The target is the protein roadkill from Anisakis simplex (inferred by orthology to a D. melanogaster protein), possibly a single domain of it.

Target sequence: MLEYMYCGSTVNIENIVESVLALSEKYAIKPLKEFCSNCLASKINTNNLGKTAVIAEFYSLTPLIERCARYLSDNHSSVVGSKGWQELKKHNPGLVIRLLELSK

Starting minibinder sequence: SLELLKATLELLVKRIMALFSMLIAVADSPDPDSEESQKLMKILVKRIKATADAIEEVVEMIEEEEEEEENN

Folding the sequences together gives this model.
Amino acid sequence: MLEYMYCGSTVNIENIVESVLALSEKYAIKPLKEFCSNCLASKINTNNLGKTAVIAEFYSLTPLIERCARYLSDNHSSVVGSKGWQELKKHNPGLVIRLLELSK
Amino acid sequence: SLELLKATLELLVKRIMALFSMLIAVADSPDPDSEESQKLMKILVKRIKATADAIEEVVEMIEEEEEEEENN
């Protein structure tokens, strides 16, 4: 029962944040854009780091990119060993380089 | 008026941020899978969507008002 509600619900917060981010970008609503960026930053983990970085690059969220790089620096072994990191290396090599340079 | 529309937009932006904060708080609660939490999250999502639609409508009204002032 909970699983079917989960599949048909908005429990996927990343998708909701991304939709609201698109709205904020389309209409240049800076406070909302910053709010969405901070929401994503607070939820960074090994599983979503790659996707979060892609979103941050797409919307030019430089502070969020820096938070992703900080997470990579703090959790290097877990991140570079993850499937999401290998996908990022294949599809977004420039972003990988950017994150590694920022992560020192 | 243009001033009223801009004030309305500011209120709607504050509302969607508050709704989003509540959604995150429910999702981070001790029992997010409970029937109560799931029901509340569905309500919050509906209100977020409605508020986003209202923001779009108000922004379009602002743009129309600004264009009319420029043409007159």
């Amino acid at each position: 029962m909970l699983e079917y509600m989960y599949c048909g619900s908005t429990v996927n917060i990343e998708n909701i944040v991304e939709s609201v981010l698109a709205l904020s970008e389309k209409y240049a609503i800076k406070p909302l854009k910053e709010f969405c960026s901070n929401c994503l930053a607070s939820k960074i983990n090994t599983n979503n780091l790659g996707k979060t970085a892609v979103i941050a690059e797409f919307y030019s969220l430089t502070p969020l990119i820096e938070r992703c790089a900080r997470y990579l620096s703090d959790n290097h072994s877990s991140v570079v060993g993850s499937k999401g990191w290998q996908e990022l290396k294949k599809h977004n090599p420039g972003l990988v380089i950017r994150l590694l340079e920022l992560s020192k | 008026s243009l001033e009223l529309l801009k004030a309305t937009l500011e209120l709607l932006v504050k509302r969607i941020m508050a709704l989003f904060s509540m959604l995150i708080a429910v999702a981070d609660s001790p029992d997010p899978d409970s029937e109560e939490s799931q029901k509340l999250m569905k309500i919050l999502v509906k209100r977020i969507k409605a508020t986003a639609d209202a923001i779009e409508e108000v922004v379009e009204m602002i743009e129309e008002e600004e264009e009319e002032e420029e043409n007159n």

Every structure described here, and every gain, loss or lack of change, is a computed estimate rather than a measurement.

## Variant 1: L23F

In the starting design, L23 of the binder's first helix only grazed target I16. The L23F variant was expected to be a weaker binder. Its position on the target could not be modelled reliably, so the contacts offered no explanation, and the starting design was kept.

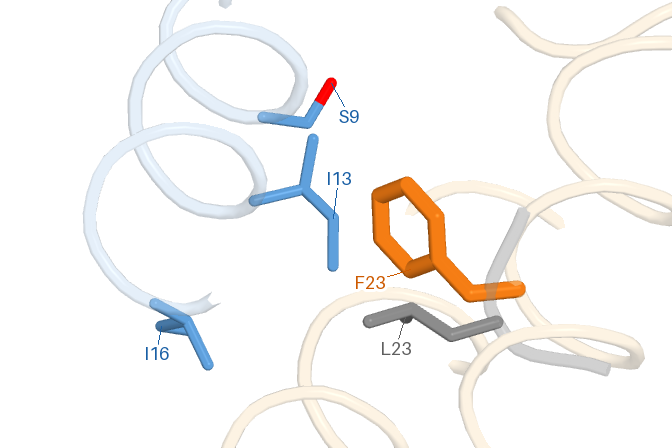
L23F is shown near target S9, I13 and I16, with the old side chain gray, the new one orange and target residues blue. Each close-up shows one of several predicted models, with close polar atoms joined by dashes; the description keeps to bonds found in a majority of the models.

## Variant 2: F20E

Binder F20, also in the first helix, packed against target I16, V17, V20 and F35. F20E gave a design expected to be a much weaker binder. No dependable complex emerged, but a charged carboxylate would probably be costly to bury among these nonpolar side chains.

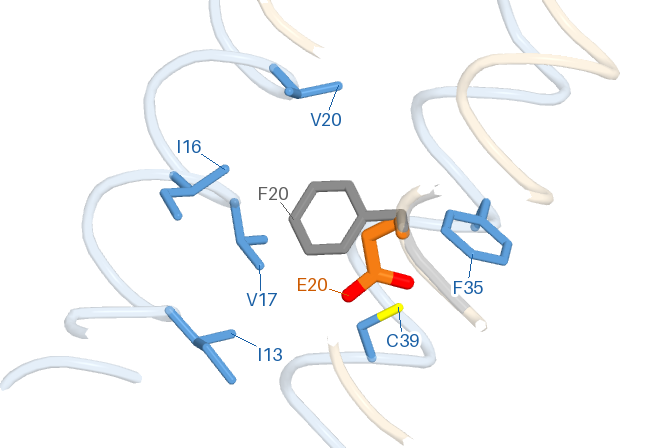
F20E, overlaid on the earlier design's pose, is shown with target I16, V17, V20 and F35.

## Variant 3: E56R

E56, in the binder's second helix, lay against target L23 and Y27. With E56R, weaker binding was expected. The variant's placement was uncertain, though the longer, positively charged arginine may have been poorly suited to a spot beside target K26.

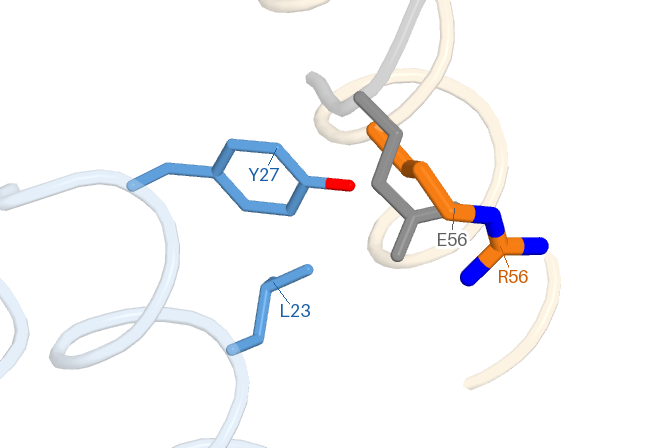
E56R is shown with target L23 and Y27.

## Variant 4: I24Y

I24, one helical turn beyond binder F20, rested on target C39. The I24Y variant was expected to be a much stronger binder and became the best design so far.

Tyrosine kept the contact with C39 and also reached target I13 and K43. Its broad ring probably covered surface that isoleucine could not span, including the hydrocarbon part of the lysine. Elsewhere, binder M17 met target P31 and binder E60 formed a hydrogen bond to target Y27, while binder V13 left target I29, so a small resettling of the binder may have contributed.

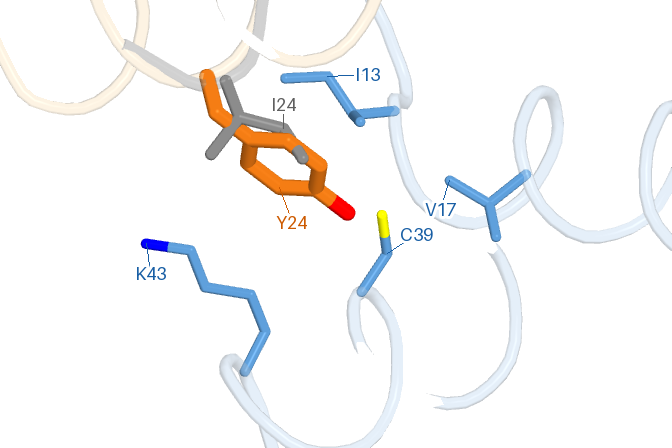
I24Y is shown with target I13, V17, C39 and K43.

## Variant 5: M41A

In the design carrying Y24, M41 of the second helix packed on V11 in a target loop. M41A left predicted binding about the same and was not retained. Alanine made no lasting contact with the target, which suggested that the methionine's contact had contributed little.

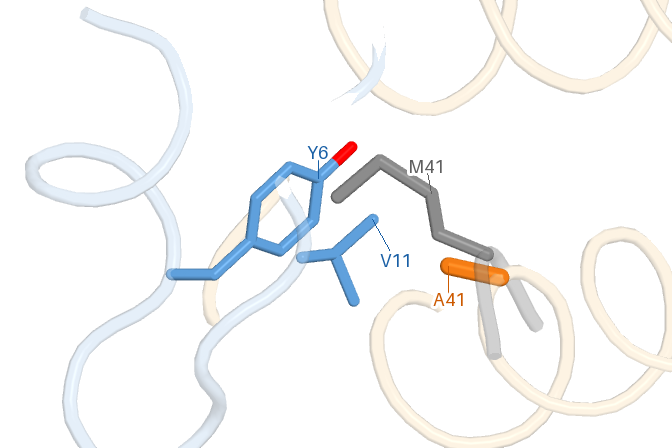
M41A is shown with target Y6 and V11.

## Variant 6: V59A

Binder V59, in the second helix, sat against target Y27. V59A produced a design expected to be a stronger binder, and it joined I24Y in the best design so far.

Alanine still touched Y27. Binder I55 now packed on target L23 and binder E63 on Y27, while binder M41 lost target V11. Trimming the branched valine to a methyl group may have let this stretch of helix settle closer to the target, bringing its neighbours into contact. Alanine also favors a helical backbone more than valine does.

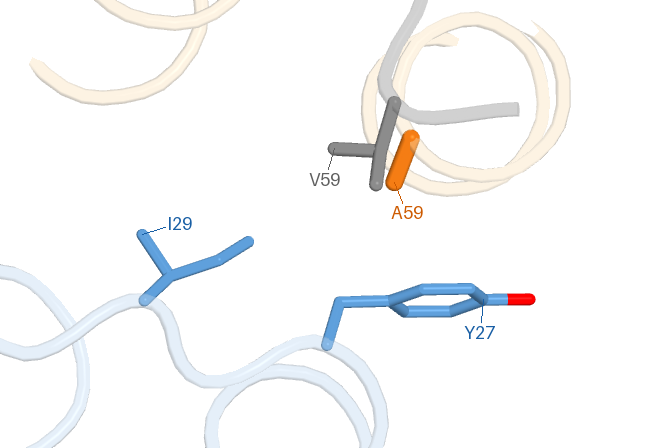
V59A is shown with target Y27 and I29.

## Variant 7: E63L

E63, near the end of the binder's second helix, now leaned on target Y27. The E63L variant was expected to bind about as well as the best design so far, which stayed unchanged. Leucine also packed on Y27, so either side chain apparently offered enough hydrocarbon for this contact.

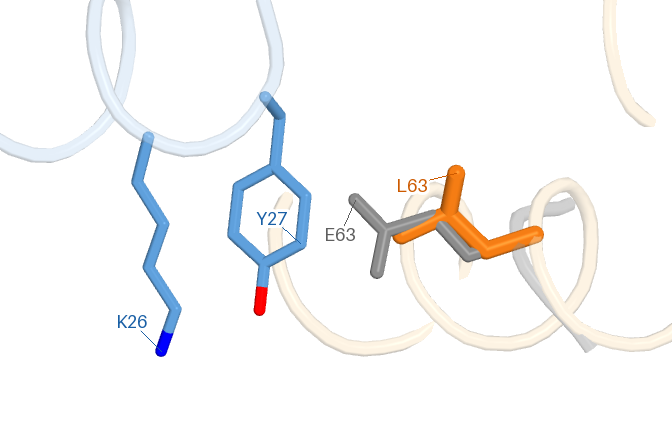
E63L is shown with target K26 and Y27.

## Variant 8: A59D

The methyl group of binder A59 packed against target Y27. A much weaker binder was expected from A59D. The complex could not be predicted with confidence. Aspartate probably pressed a charge against the aromatic ring in a space with little room for water, and it is also a poorer helix former.

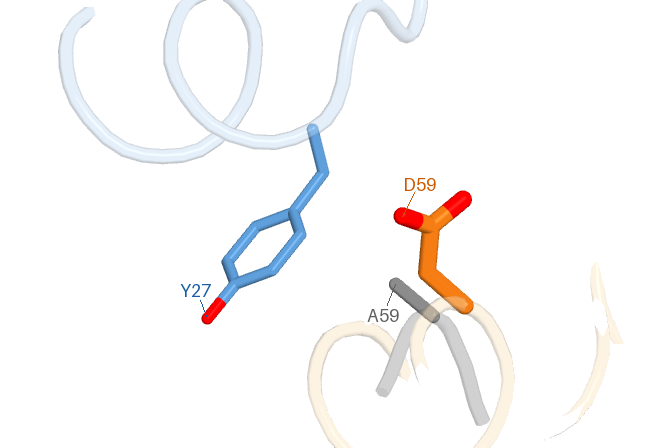
A59D is shown with target Y27.

## Variant 9: F20Y

Binder F20 still occupied the pocket lined by target I16, V17, V20 and F35. Adding a hydroxyl through F20Y gave a variant expected to be a much weaker binder.

Tyrosine kept the same packing partners and formed hydrogen bonds to the backbone of target I16 and V17. Those bonds apparently did not repay the cost of fitting a longer side chain into the pocket and stripping water from its polar tip.

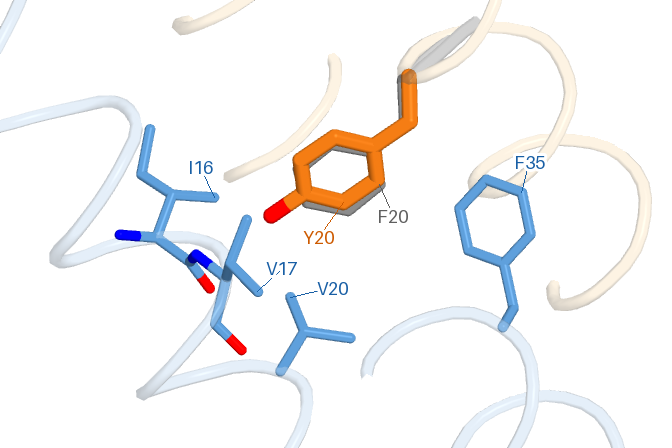
F20Y is shown with target I16, V17, V20 and F35.

## Variant 10: K49Y

K49, in the binder's second helix, had no persistent partner on the target. Predicted binding was essentially unchanged by K49Y, and lysine was kept. The tyrosine did reach target I16, but a contact at the rim of the interface probably buried too little surface to matter.

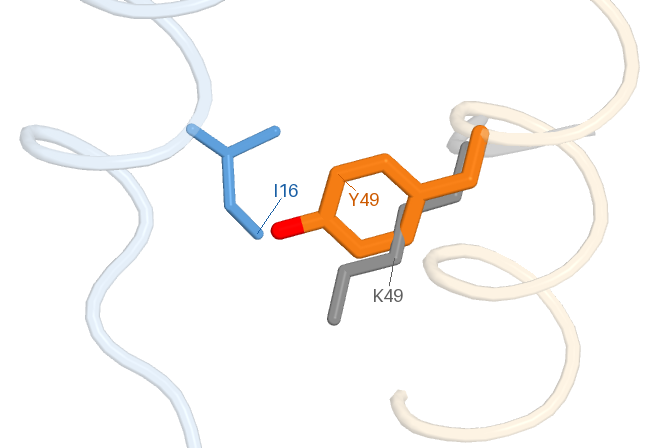
K49Y is shown with target I16.

## Variant 11: E56D

Binder E56 packed on target L23 and Y27 and by now also formed a salt bridge with target K26. The E56D variant was expected to be neither a stronger nor a weaker binder, and was set aside.

Aspartate preserved those interactions and added hydrogen bonding to Y27, including a backbone bond, while binder K42 met target Y4. These additions brought no evident benefit. Together with E56R, the result suggested that negative charge mattered more here than the length of the acid.

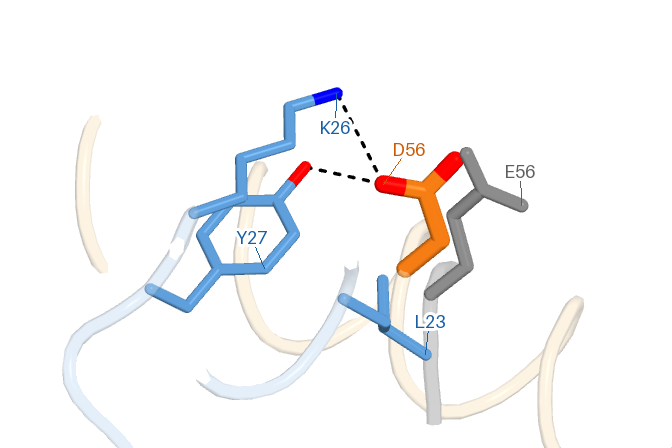
E56D is shown with target L23, K26 and Y27.

## Variant 12: S21Q

S21, in the binder's first helix, made only a glancing contact with target F35. S21Q made no appreciable difference to expected binding and was not carried forward. The longer glutamine packed on F35, but its polar amide probably gained little from that ring.

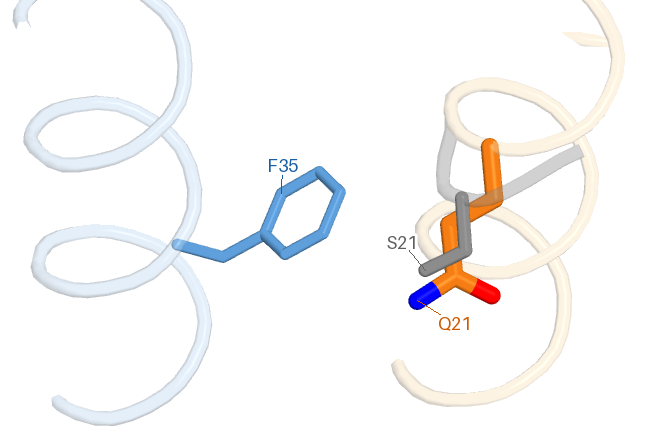
S21Q is shown with target F35.

## Variant 13: E60R

Binder E60, in the second helix, both packed on target Y27 and formed a hydrogen bond to it. The charge reversal E60R was expected to bind comparably, so glutamate stayed. Arginine scarcely reached Y27, implying that the hydrogen bond was dispensable, perhaps because water could replace it.

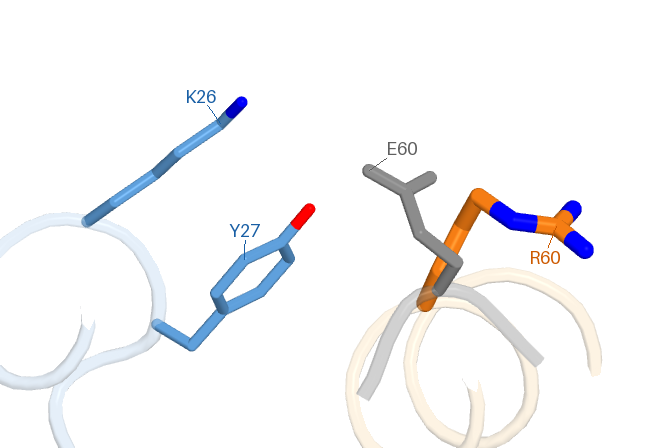
E60R is shown with target K26 and Y27.

## Variant 14: I48P

I48, midway along the binder's second helix, brushed target I16. The I48P variant was expected to be a weaker binder. Proline touched I16 just as lightly, but binder V45 lost its packing on that residue, while binder V13 gained target L32. Proline cannot donate a backbone hydrogen bond, and it probably distorted the helix that positioned V45.

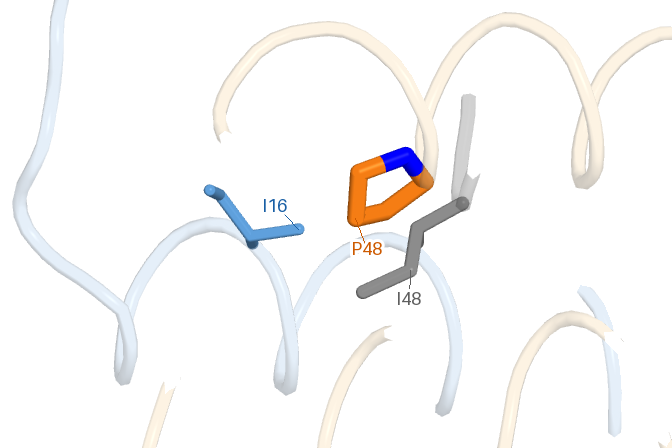
I48P is shown with target I16.

## Variant 15: L23F

With Y24 and A59 in place, binder L23 packed on target I13. L23F was tried again in this setting, and predicted binding held about level, so leucine remained.

Phenylalanine also packed on I13, while binder F20 gained contact with target I13 and binder K49 with target I16. The same substitution had been unfavorable in the starting design. The intervening changes may have given the ring more room or made the interface more forgiving.

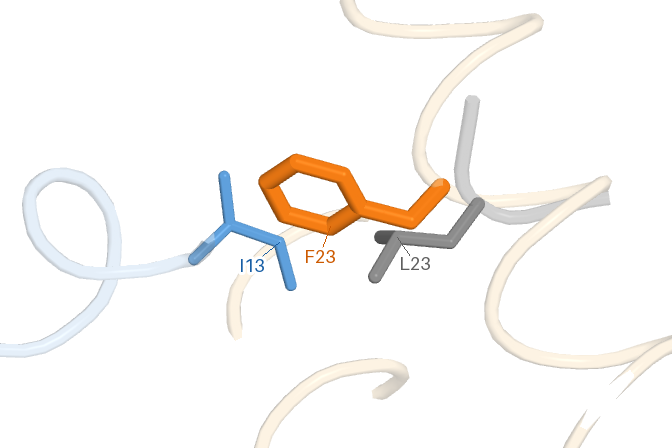
L23F is shown with target I13.

## Variant 16: F20L

The ring of binder F20 lay among target I16, V17, V20 and F35. F20L yielded a binder of about the same expected strength and was not adopted.

Leucine retained only V20 and F35. However, binder Y24 picked up target V17, binder V13 met target I29 and binder I16 met target L32, although binder E56 lost target L23. A smaller nonpolar side chain thus seemed acceptable, perhaps because the surrounding packing adjusted to compensate.

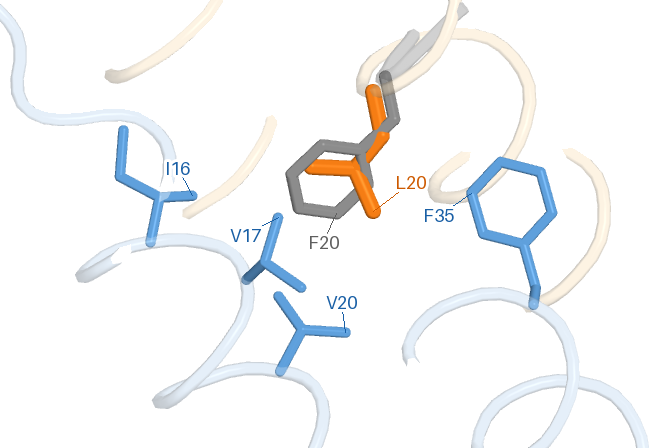
F20L is shown with target I16, V17, V20 and F35.

## Variant 17: A59L

Binder A59 had target Y27 as its packing partner. With A59L, the design was expected to be a much weaker binder.

Leucine touched both Y27 and target I29, but binder E60 lost its packing and hydrogen bond with Y27. Since E60R had been tolerated, that loss was probably a symptom of the larger side chain wedging the helix away. Leucine forms helices readily, so size best explained the preference for alanine over both valine and leucine.

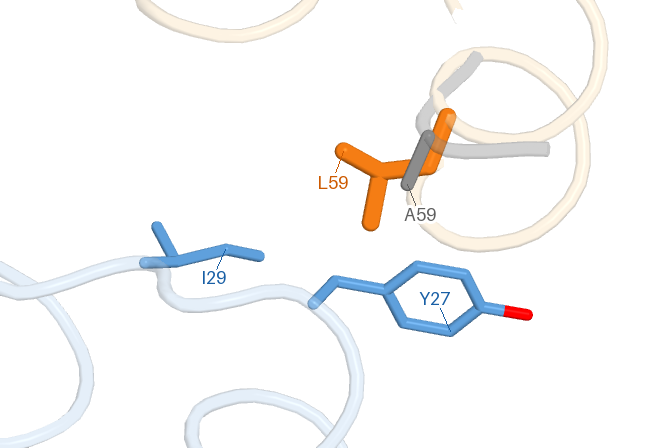
A59L is shown with target Y27 and I29.

## Variant 18: F20W

F20W placed tryptophan where the binder's phenylalanine had contacted target I16, V17, V20 and F35. The result was expected to be a much weaker binder.

Tryptophan kept those partners and extended to target C39, and the salt bridge with target K26 passed from binder E56 to E60. The bulky indole probably overfilled the pocket and shifted the binder, so broader contact did not mean a better fit.

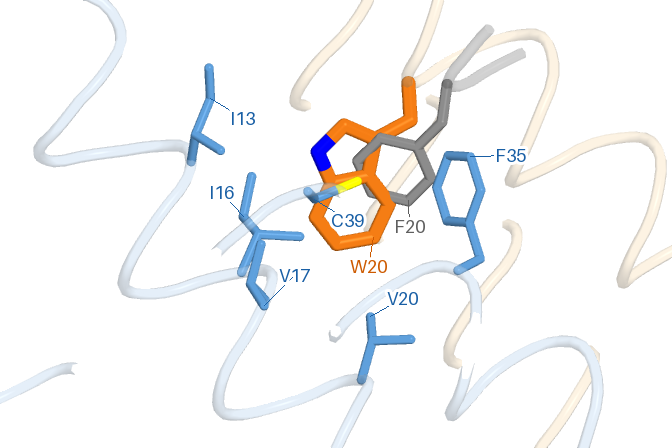
F20W is shown with target I16, V17, V20, F35 and C39.

## Variant 19: Y24M

Binder Y24 spanned target I13, C39 and K43. Y24M was expected to make the design a weaker binder, and tyrosine was kept. Methionine held on to I13 and C39 but lost K43. Like the original isoleucine, it lacked a broad, rigid ring, which was probably what allowed tyrosine to cover the whole patch.

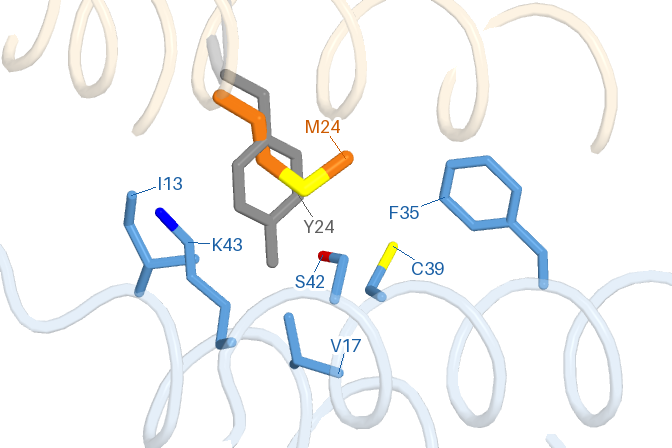
Y24M is shown with target I13, C39 and K43.

## The final design

The best design overall carried I24Y+V59A. It was expected to be a much stronger binder than the starting design, and its interface was predicted with confidence.

Final sequence: SLELLKATLELLVKRIMALFSMLYAVADSPDPDSEESQKLMKILVKRIKATADAIEEVAEMIEEEEEEEENN

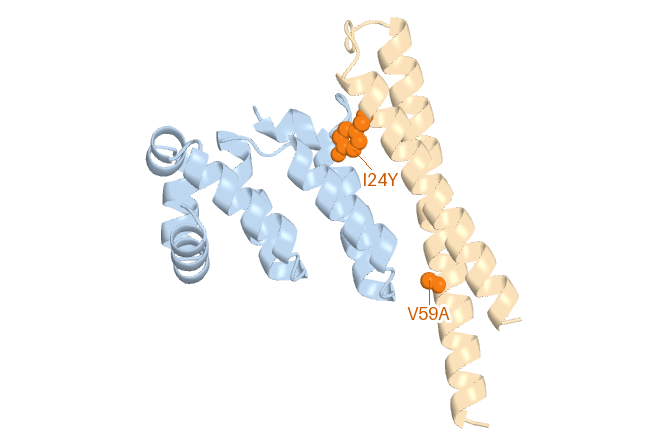
The final complex is shown with the target pale blue, the binder pale orange and the side chains introduced by I24Y+V59A as orange spheres.

## What the predictions favor

On the binder's first helix, positions 20 and 24 carried the interface. At 20, the predictions favored a nonpolar side chain of moderate size, phenylalanine or leucine, in the pocket formed by target I16, V17, V20 and F35. At 24, they favored tyrosine stretching across target I13, C39 and K43. In the final model, binder M17 on target F35 and a salt bridge from binder D28 to target K43 flanked this core, though neither was varied.

On the second helix, the predictions favored a small alanine at 59 against target Y27, and an acidic residue at 56 beside target K26. Binder positions 21, 41, 49, 60 and 63 tolerated the substitutions tried without benefiting from them, and tolerance at 23 depended on the rest of the design.

The changes to avoid were charge, a hydroxyl or extra bulk at 20, a larger or charged residue at 59, arginine at 56 and proline within the second helix. Across the variants, predicted binding depended more on matching each side chain's size and polarity to its site than on adding contacts.